The target is a DUF2795 domain-containing protein.

Target sequence: MGVRPPSSGDDDDPESVEFGIAAVDAHLRTADLSFPATKDDVAAELGHERIPYDVHGNDVALGEMLDEVQAREFRSRQQLLNELHQPFEEYRQEHSGGMFQQVRSMLPF

Starting binder sequence: SPIERFVRENYEKSKHMSPELFERELLRFLREEARHIPSRRLRERMVHMTAAMFVRVYRRVKAEN

Structure prediction before any mutation:
Amino acid sequence: MGVRPPSSGDDDDPESVEFGIAAVDAHLRTADLSFPATKDDVAAELGHERIPYDVHGNDVALGEMLDEVQAREFRSRQQLLNELHQPFEEYRQEHSGGMFQQVRSMLPF
Amino acid sequence: SPIERFVRENYEKSKHMSPELFERELLRFLREEARHIPSRRLRERMVHMTAAMFVRVYRRVKAEN
């Protein structure tokens, strides 16, 4: 019987947390999407994916964030990510509950 | 927007700062907050995009006052 690795295979404490467009980028790397792509194309492929919007892993459906994007078509993966940043950031600021309050003392105001 | 609300609610305490100083202090905070995002390139892009969102609002509020 071999010795198990000291760190367990338990995923309760992930070593890194991706959120917002960083998490979307991970999904895009494995998605079968060709650019240019319409908003509807993206929503059909990835709209149901749950995307963490903060470091705590609280999540939102990508489709909900896409609904906030004005562009109807994306020329590239980069443009899609850039367009999604503002919706994700606004969502995080609205729903992260006390985050700015908790670290506000680190700001000079 | 939640960003506009934050900037307006804290404006009296922050109004002494130039937009450049406001951005610099905000970037310091955002980098610490995002420290666990593995991709340095994406992390830096994300923190700068967020800072730009806040700074854009800060400039607008400052111009109003």
């Amino acid at each position: 019987m071999g010795v198990r690795p000291p760190s367990s295979g338990d995923d309760d404490d992930p070593e890194s947390v991706e959120f917002g467009i960083a998490a979307v980028d991970a999904h895009l790397r494995t998605a079968d999407l060709s650019f240019p792509a319409t908003k509807d194309d993206v929503a059909a492929e990835l709209g149901h994916e749950r995307i963490p919007y903060d470091v705590h892993g609280n999540d939102v459906a990508l489709g909900e964030m896409l609904d906030e994007v004005q562009a109807r078509e994306f020329r590239s993966r980069q443009q899609l990510l850039n367009e999604l940043h503002q919706p994700f950031e606004e969502y995080r600021q609205e729903h992260s509950g006390g985050m700015f309050q908790q670290v506000r003392s680190m700001l000079p105001f | 927007s939640p960003i506009e609300r934050f900037v307006r609610e804290n404006y009296e305490k922050s109004k002494h700062m130039s937009p450049e100083l406001f951005e610099r202090e905000l970037l310091r905070f955002l980098r610490e907050e995002a420290r666990h995002i593995p991709s340095r390139r994406l992390r830096e892009r994300m923190v700068h995009m967020t800072a730009a969102m806040f700074v854009r609002v800060y400039r607008r509020v400052k111009a109003e006052n």

All structures and effects on binding described here are a prediction model's estimates, plausible perhaps, but never measured.

The first variant, F6E in the binder's first helix, is predicted to bind much more tightly than the starting design. F6 rests against the target's F100 and F109. The glutamate stays against F100, meets G98 and forms hydrogen bonds to the target backbone at M99 and F100, while binder I37 loses contact with target F19. A carboxylate can accept hydrogen bonds from backbone NH groups exposed at the start of a helix, which probably explains its advantage over a phenyl ring. This variant becomes the working design.

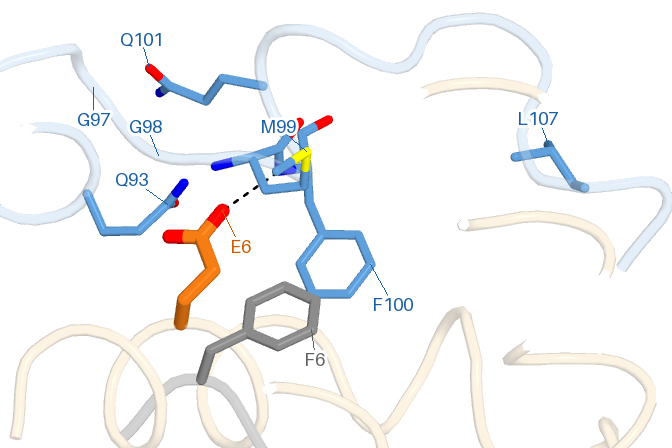
F6E, with the old side chain in gray, the new one in orange and target residues, including G98, M99, F100 and Q101, in blue. Here and below, any dashes link polar atoms that lie close in one sampled model; a bond that most other predictions lack is treated as absent in the text.

With T50I, in the third helix, computed binding goes down sharply. T50 hydrogen-bonds to the target's H85 and E89 and lies against E89. Isoleucine is also β-branched, but it is larger and has no hydroxyl to offer these polar partners. The variant cannot be placed reliably on the target, so this explanation rests on the threonine's contacts alone.

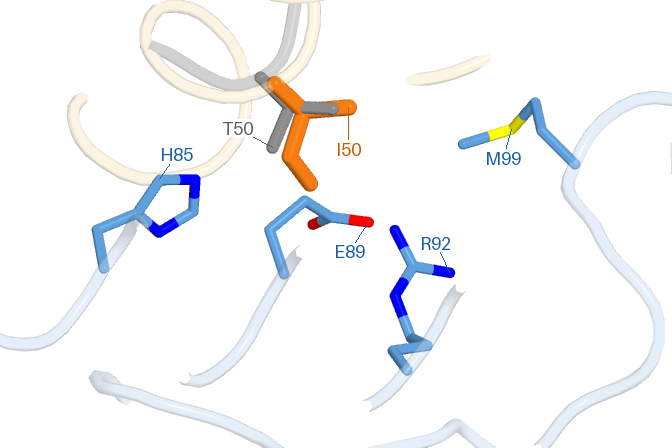
T50I overlaid on the earlier design's pose, beside target H85, E89, R92 and M99.

P2H, near the start of the first helix, is predicted to impair binding. Proline touches the target's E90, Q93 and E94. Histidine keeps the contact with E94 and hydrogen-bonds to it, and its backbone bonds to E90, as do binder S1 and the backbone of I3. However, the contact with Q93 disappears, along with the salt bridge from binder R5 to target E94. The new hydrogen bonds apparently do not repay these losses, and proline stays.

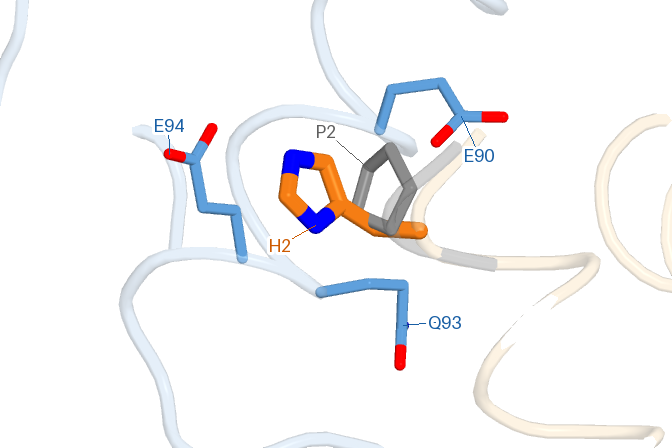
P2H with target E90, Q93 and E94.

Predicted binding is improved by M17I, in the loop between the first two helices. Methionine leans on the target's F109, whereas isoleucine sits against R104 and L107. Other contacts appear too: binder E6 hydrogen-bonds to the backbone of target G98, binder V7 meets target F100, and the backbone of binder K13 bonds to target R104. The shorter, branched side chain may let this end of the target settle more closely against the binder. The working design now carries F6E and M17I.

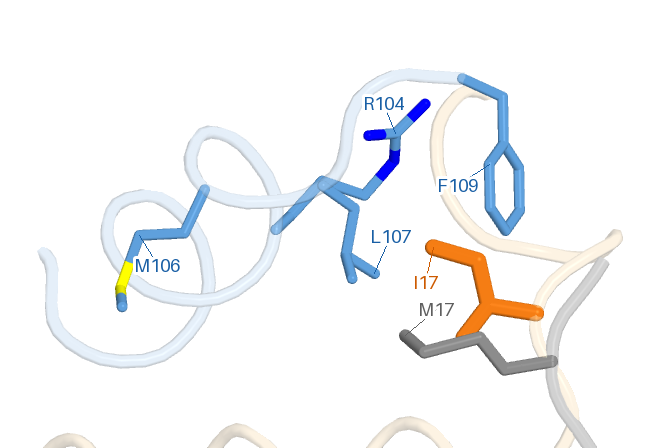
M17I with target R104, M106, L107 and F109.

F22M, in the second helix, leaves predicted binding essentially unchanged. The phenyl ring touches target F100 and V103, while methionine reaches only F100. Binder L21, L26 and E33 also lose their packing against target L107, M99 and F19, respectively. The contacts do not explain why these losses cost so little. The working design keeps F22.

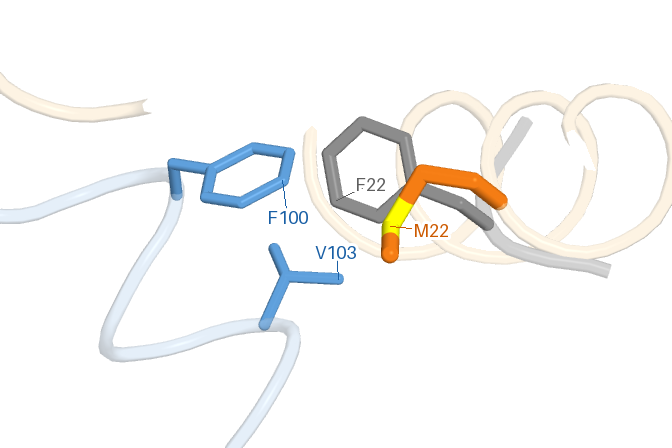
F22M with target F100 and V103.

T50I comes up again, now alongside M17I, and is strongly disfavored by the calculation. As before, it removes the hydroxyl that bonds to target H85 and E89, and no dependable arrangement of the complex emerges. The altered loop does not seem to relieve the need for this polar contact.

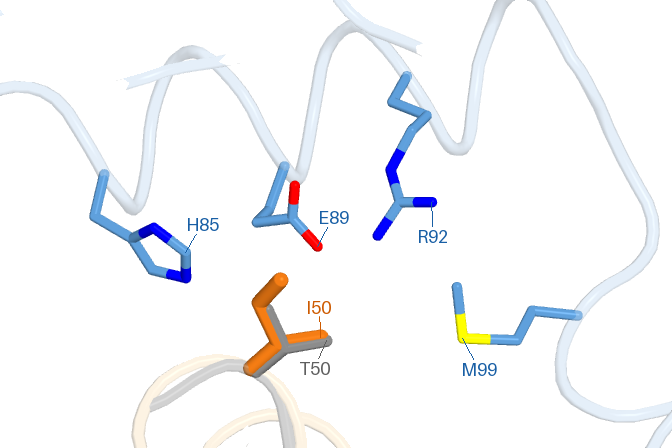
T50I superimposed on the pose of the design carrying M17I, near target H85, E89, R92 and M99.

The variant L42E, in the third helix, is predicted to bind far more weakly. Leucine nestles against the target's I21, A22 and D25. Where the glutamate would sit is uncertain, but in the same place it would put a negative charge beside nonpolar side chains and an aspartate. Both the loss of surrounding water and charge repulsion are plausible costs.

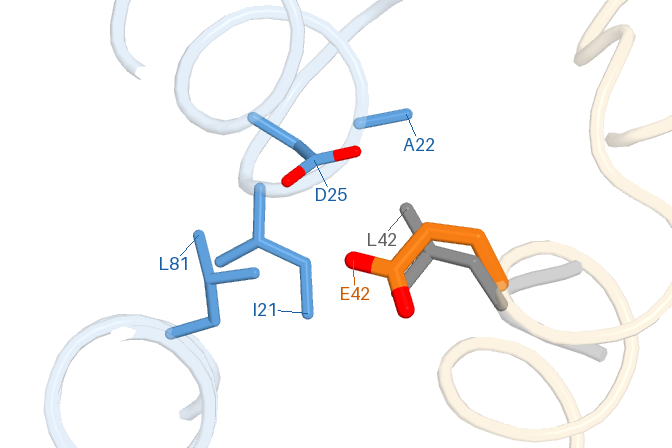
L42E overlaid on the working design's pose, with target I21, A22, D25 and L81.

Further along the third helix, M53K greatly reduces predicted binding. Methionine lies along target Q86 and E89. A lysine might seem a natural partner for E89, but the calculation yields no trustworthy complex in which to look for a salt bridge. Methionine may be covering the carbon portions of these polar side chains, a role less suited to a residue with a charged tip.

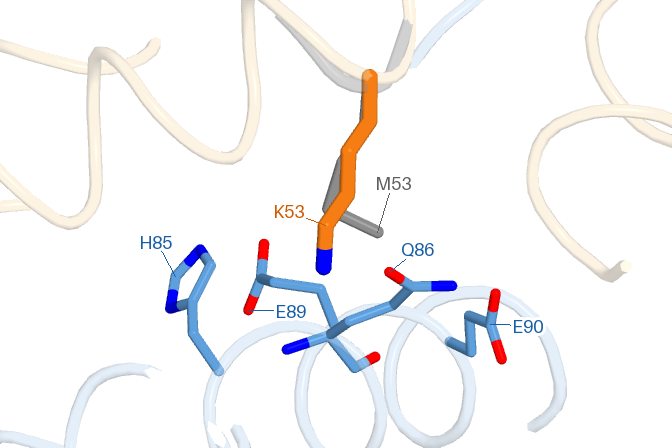
M53K placed on the working design's pose, among target H85, Q86, E89 and E90.

Computed binding drops steeply with E33K, in the second helix. E33 forms a salt bridge with the target's R92 and touches its F19 and V55. Reversing the charge would replace attraction to R92 with repulsion. That is a likely cause, although the variant's position on the target is too uncertain to show it.

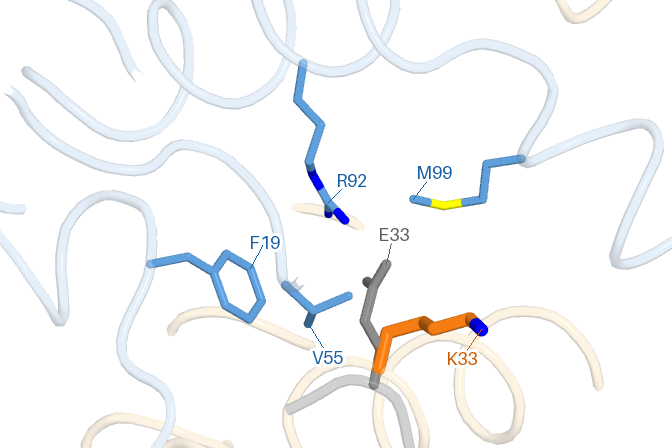
E33K superimposed on the working design's pose, with target F19, V55, R92 and M99.

I37Y, in the loop between the second and third helices, is predicted to impair binding severely. Isoleucine contacts target F19 and A22. Tyrosine keeps both, adds E18 and hydrogen-bonds to the backbone of F19, which locally looks like a gain. Elsewhere, binder H36 loses its packing against target V17, binder R5 its salt bridge to target E94, and binder E6 its bond to target G98. The larger ring may shift the binder enough to disturb distant contacts.

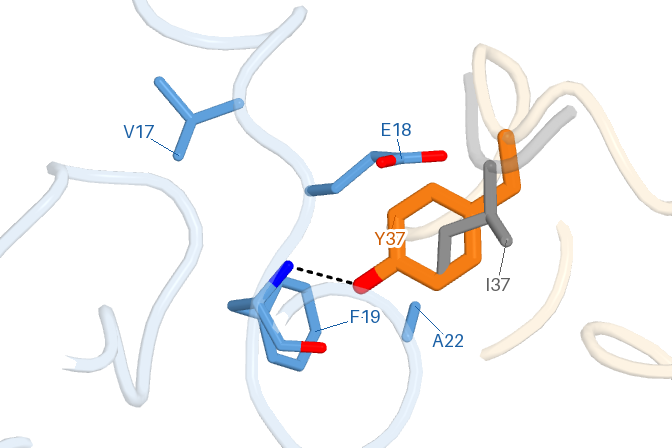
I37Y with target V17, E18, F19 and A22.

The calculation strongly disfavors V7M, in the first helix. Valine and methionine both touch target F100, and binder T50 even gains a contact with target M99. However, binder E6 loses its hydrogen bonds to the backbone of target G98 and M99, and binder I17 parts from target R104. A longer side chain at position 7 plausibly pushes the target backbone away from the neighboring glutamate.

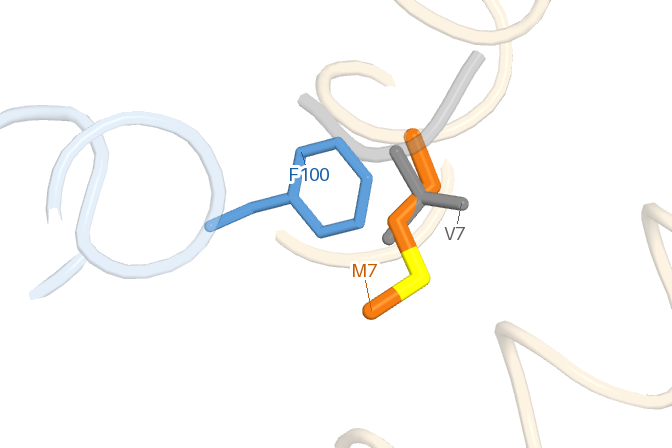
V7M beside target F100.

With E33W, in the second helix, the binder is predicted to bind much more weakly. An indole could in principle suit the target's nonpolar F19 and V55, but it cannot replace the salt bridge to R92 and may be too bulky for the space. No reliable structure of the complex is available to separate these effects.

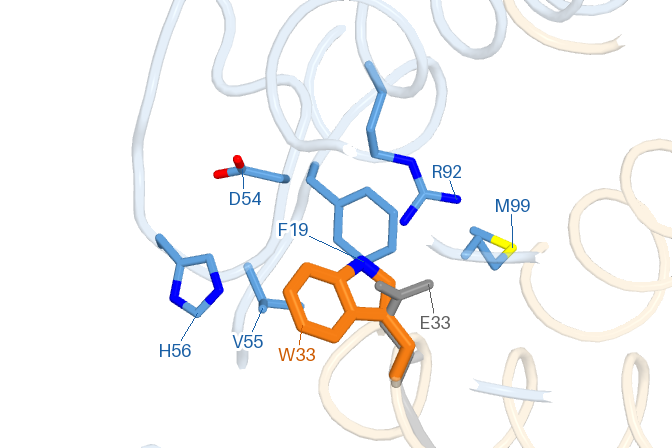
E33W overlaid on the working design's pose, with target residues including F19, V55, H56 and R92.

M53N, in the third helix, sends computed binding far down. The modelled complex is too doubtful to give contacts for the asparagine, which is shorter and more polar than methionine and would probably cover target Q86 and E89 poorly. Since a neutral amide and a charged lysine both fare badly, lost nonpolar packing is a better common explanation than charge alone.

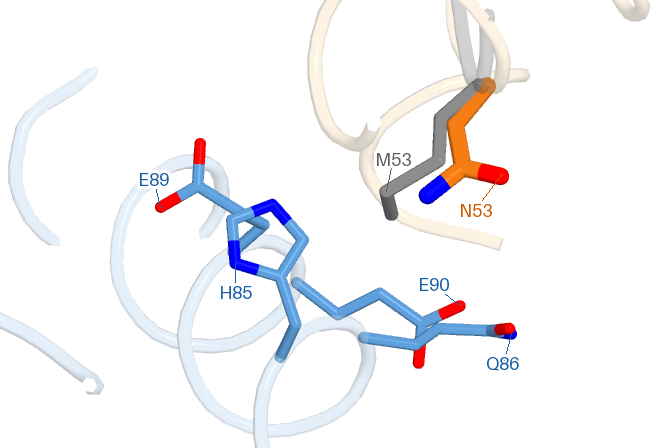
M53N placed on the working design's pose, next to target H85, Q86, E89 and E90.

Predicted binding is greatly reduced by E33S, in the second helix. Serine is uncharged and probably too short to reach target F19, V55 and R92 as glutamate does, though its actual placement is unresolved. Excess bulk cannot explain this result. Lysine, tryptophan and serine all remove the negative charge, which points to the salt bridge with R92 as the shared loss.

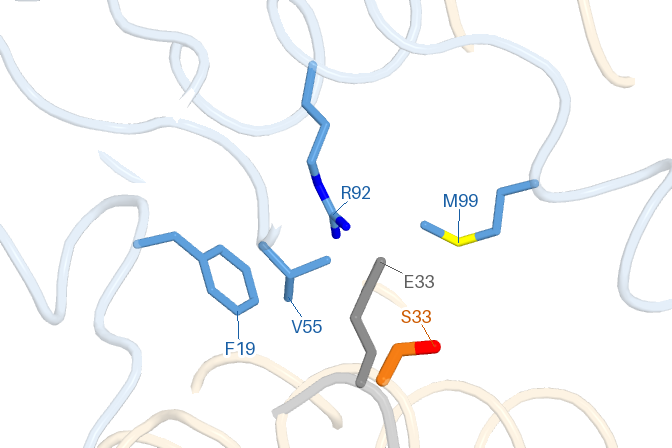
E33S superimposed on the working design's pose, near target F19, V55, R92 and M99.

E6R, in the first helix, is heavily disfavored by the calculation. In the working design, E6 hydrogen-bonds to the target backbone from G98 through Q101. Arginine still touches F100 but bonds to target Q93 instead. Binder V7 and S14 lose contact with F100, and binder K13 loses its backbone bond to target R104 as their positive charges come close. New contacts from binder R45 and M49 to target Q78 and N82 do not compensate. Arginine's side chain is a hydrogen-bond donor, so the result supports the idea that this site needs an acceptor.

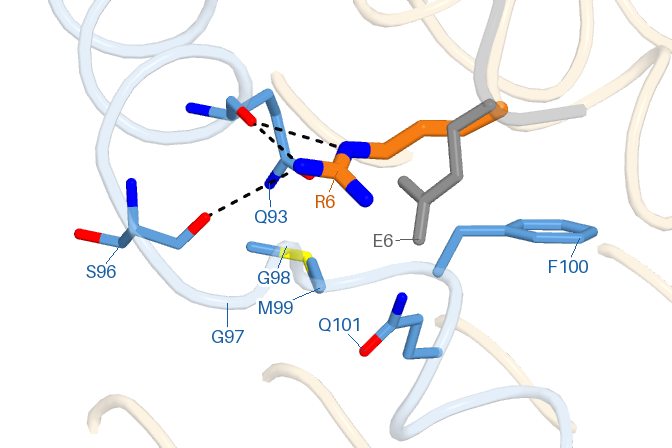
E6R with target Q93 and the stretch from S96 to Q101.

The variant L42F, in the third helix, is predicted to bind more weakly. Phenylalanine retains leucine's contacts with target I21, A22 and D25 and also reaches L81, but binder M46 comes away from target A22 and H85. The ring seems to gain its extra contact at its neighbor's expense. The penalty is smaller than for glutamate, consistent with a site that prefers a nonpolar residue of moderate size.

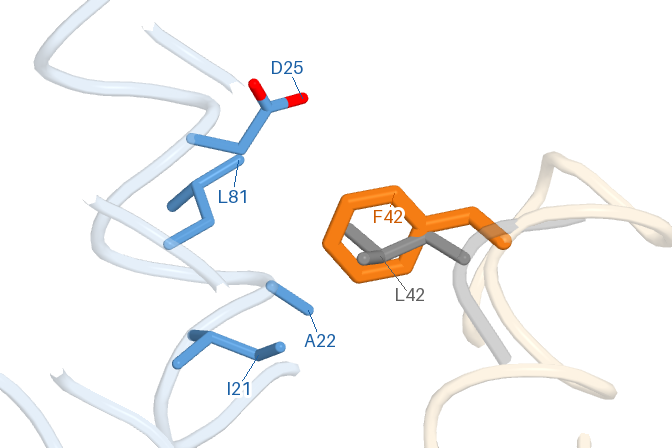
L42F with target I21, A22, D25 and L81.

The best design overall carries F6E and M17I. It is predicted to bind much more tightly than the starting design, and its interface is modelled with confidence.

Final binder sequence: SPIEREVRENYEKSKHISPELFERELLRFLREEARHIPSRRLRERMVHMTAAMFVRVYRRVKAEN

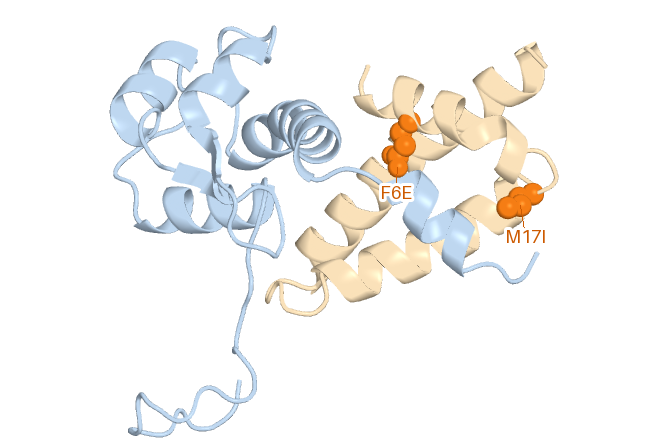
The whole final complex, with the target in pale blue, the binder in pale orange and the side chains introduced by F6E and M17I as orange spheres.

Against this target, the predictions favor a binder with well-placed polar anchors amid closely fitted nonpolar side chains. The anchors are a glutamate at binder position 6 for the target backbone from G98 to Q101, a glutamate at 33 for target R92, and a threonine at 50 for target H85 and E89. For packing, they favor isoleucine at binder position 17 against target R104 and L107, valine at 7 against F100, isoleucine at 37 against F19 and A22, leucine at 42 against I21 and A22, and methionine at 53 along Q86 and E89. Proline is preferred to histidine at binder position 2, while position 22 accepts either phenylalanine or methionine.

The predictions argue against removing an anchor's carboxylate or hydroxyl, putting a charge at binder position 42 or a polar residue at 53, and enlarging the side chains at 7, 37 or 42. Several disfavored substitutions add contacts locally while others vanish elsewhere, so each change is best judged across the whole interface.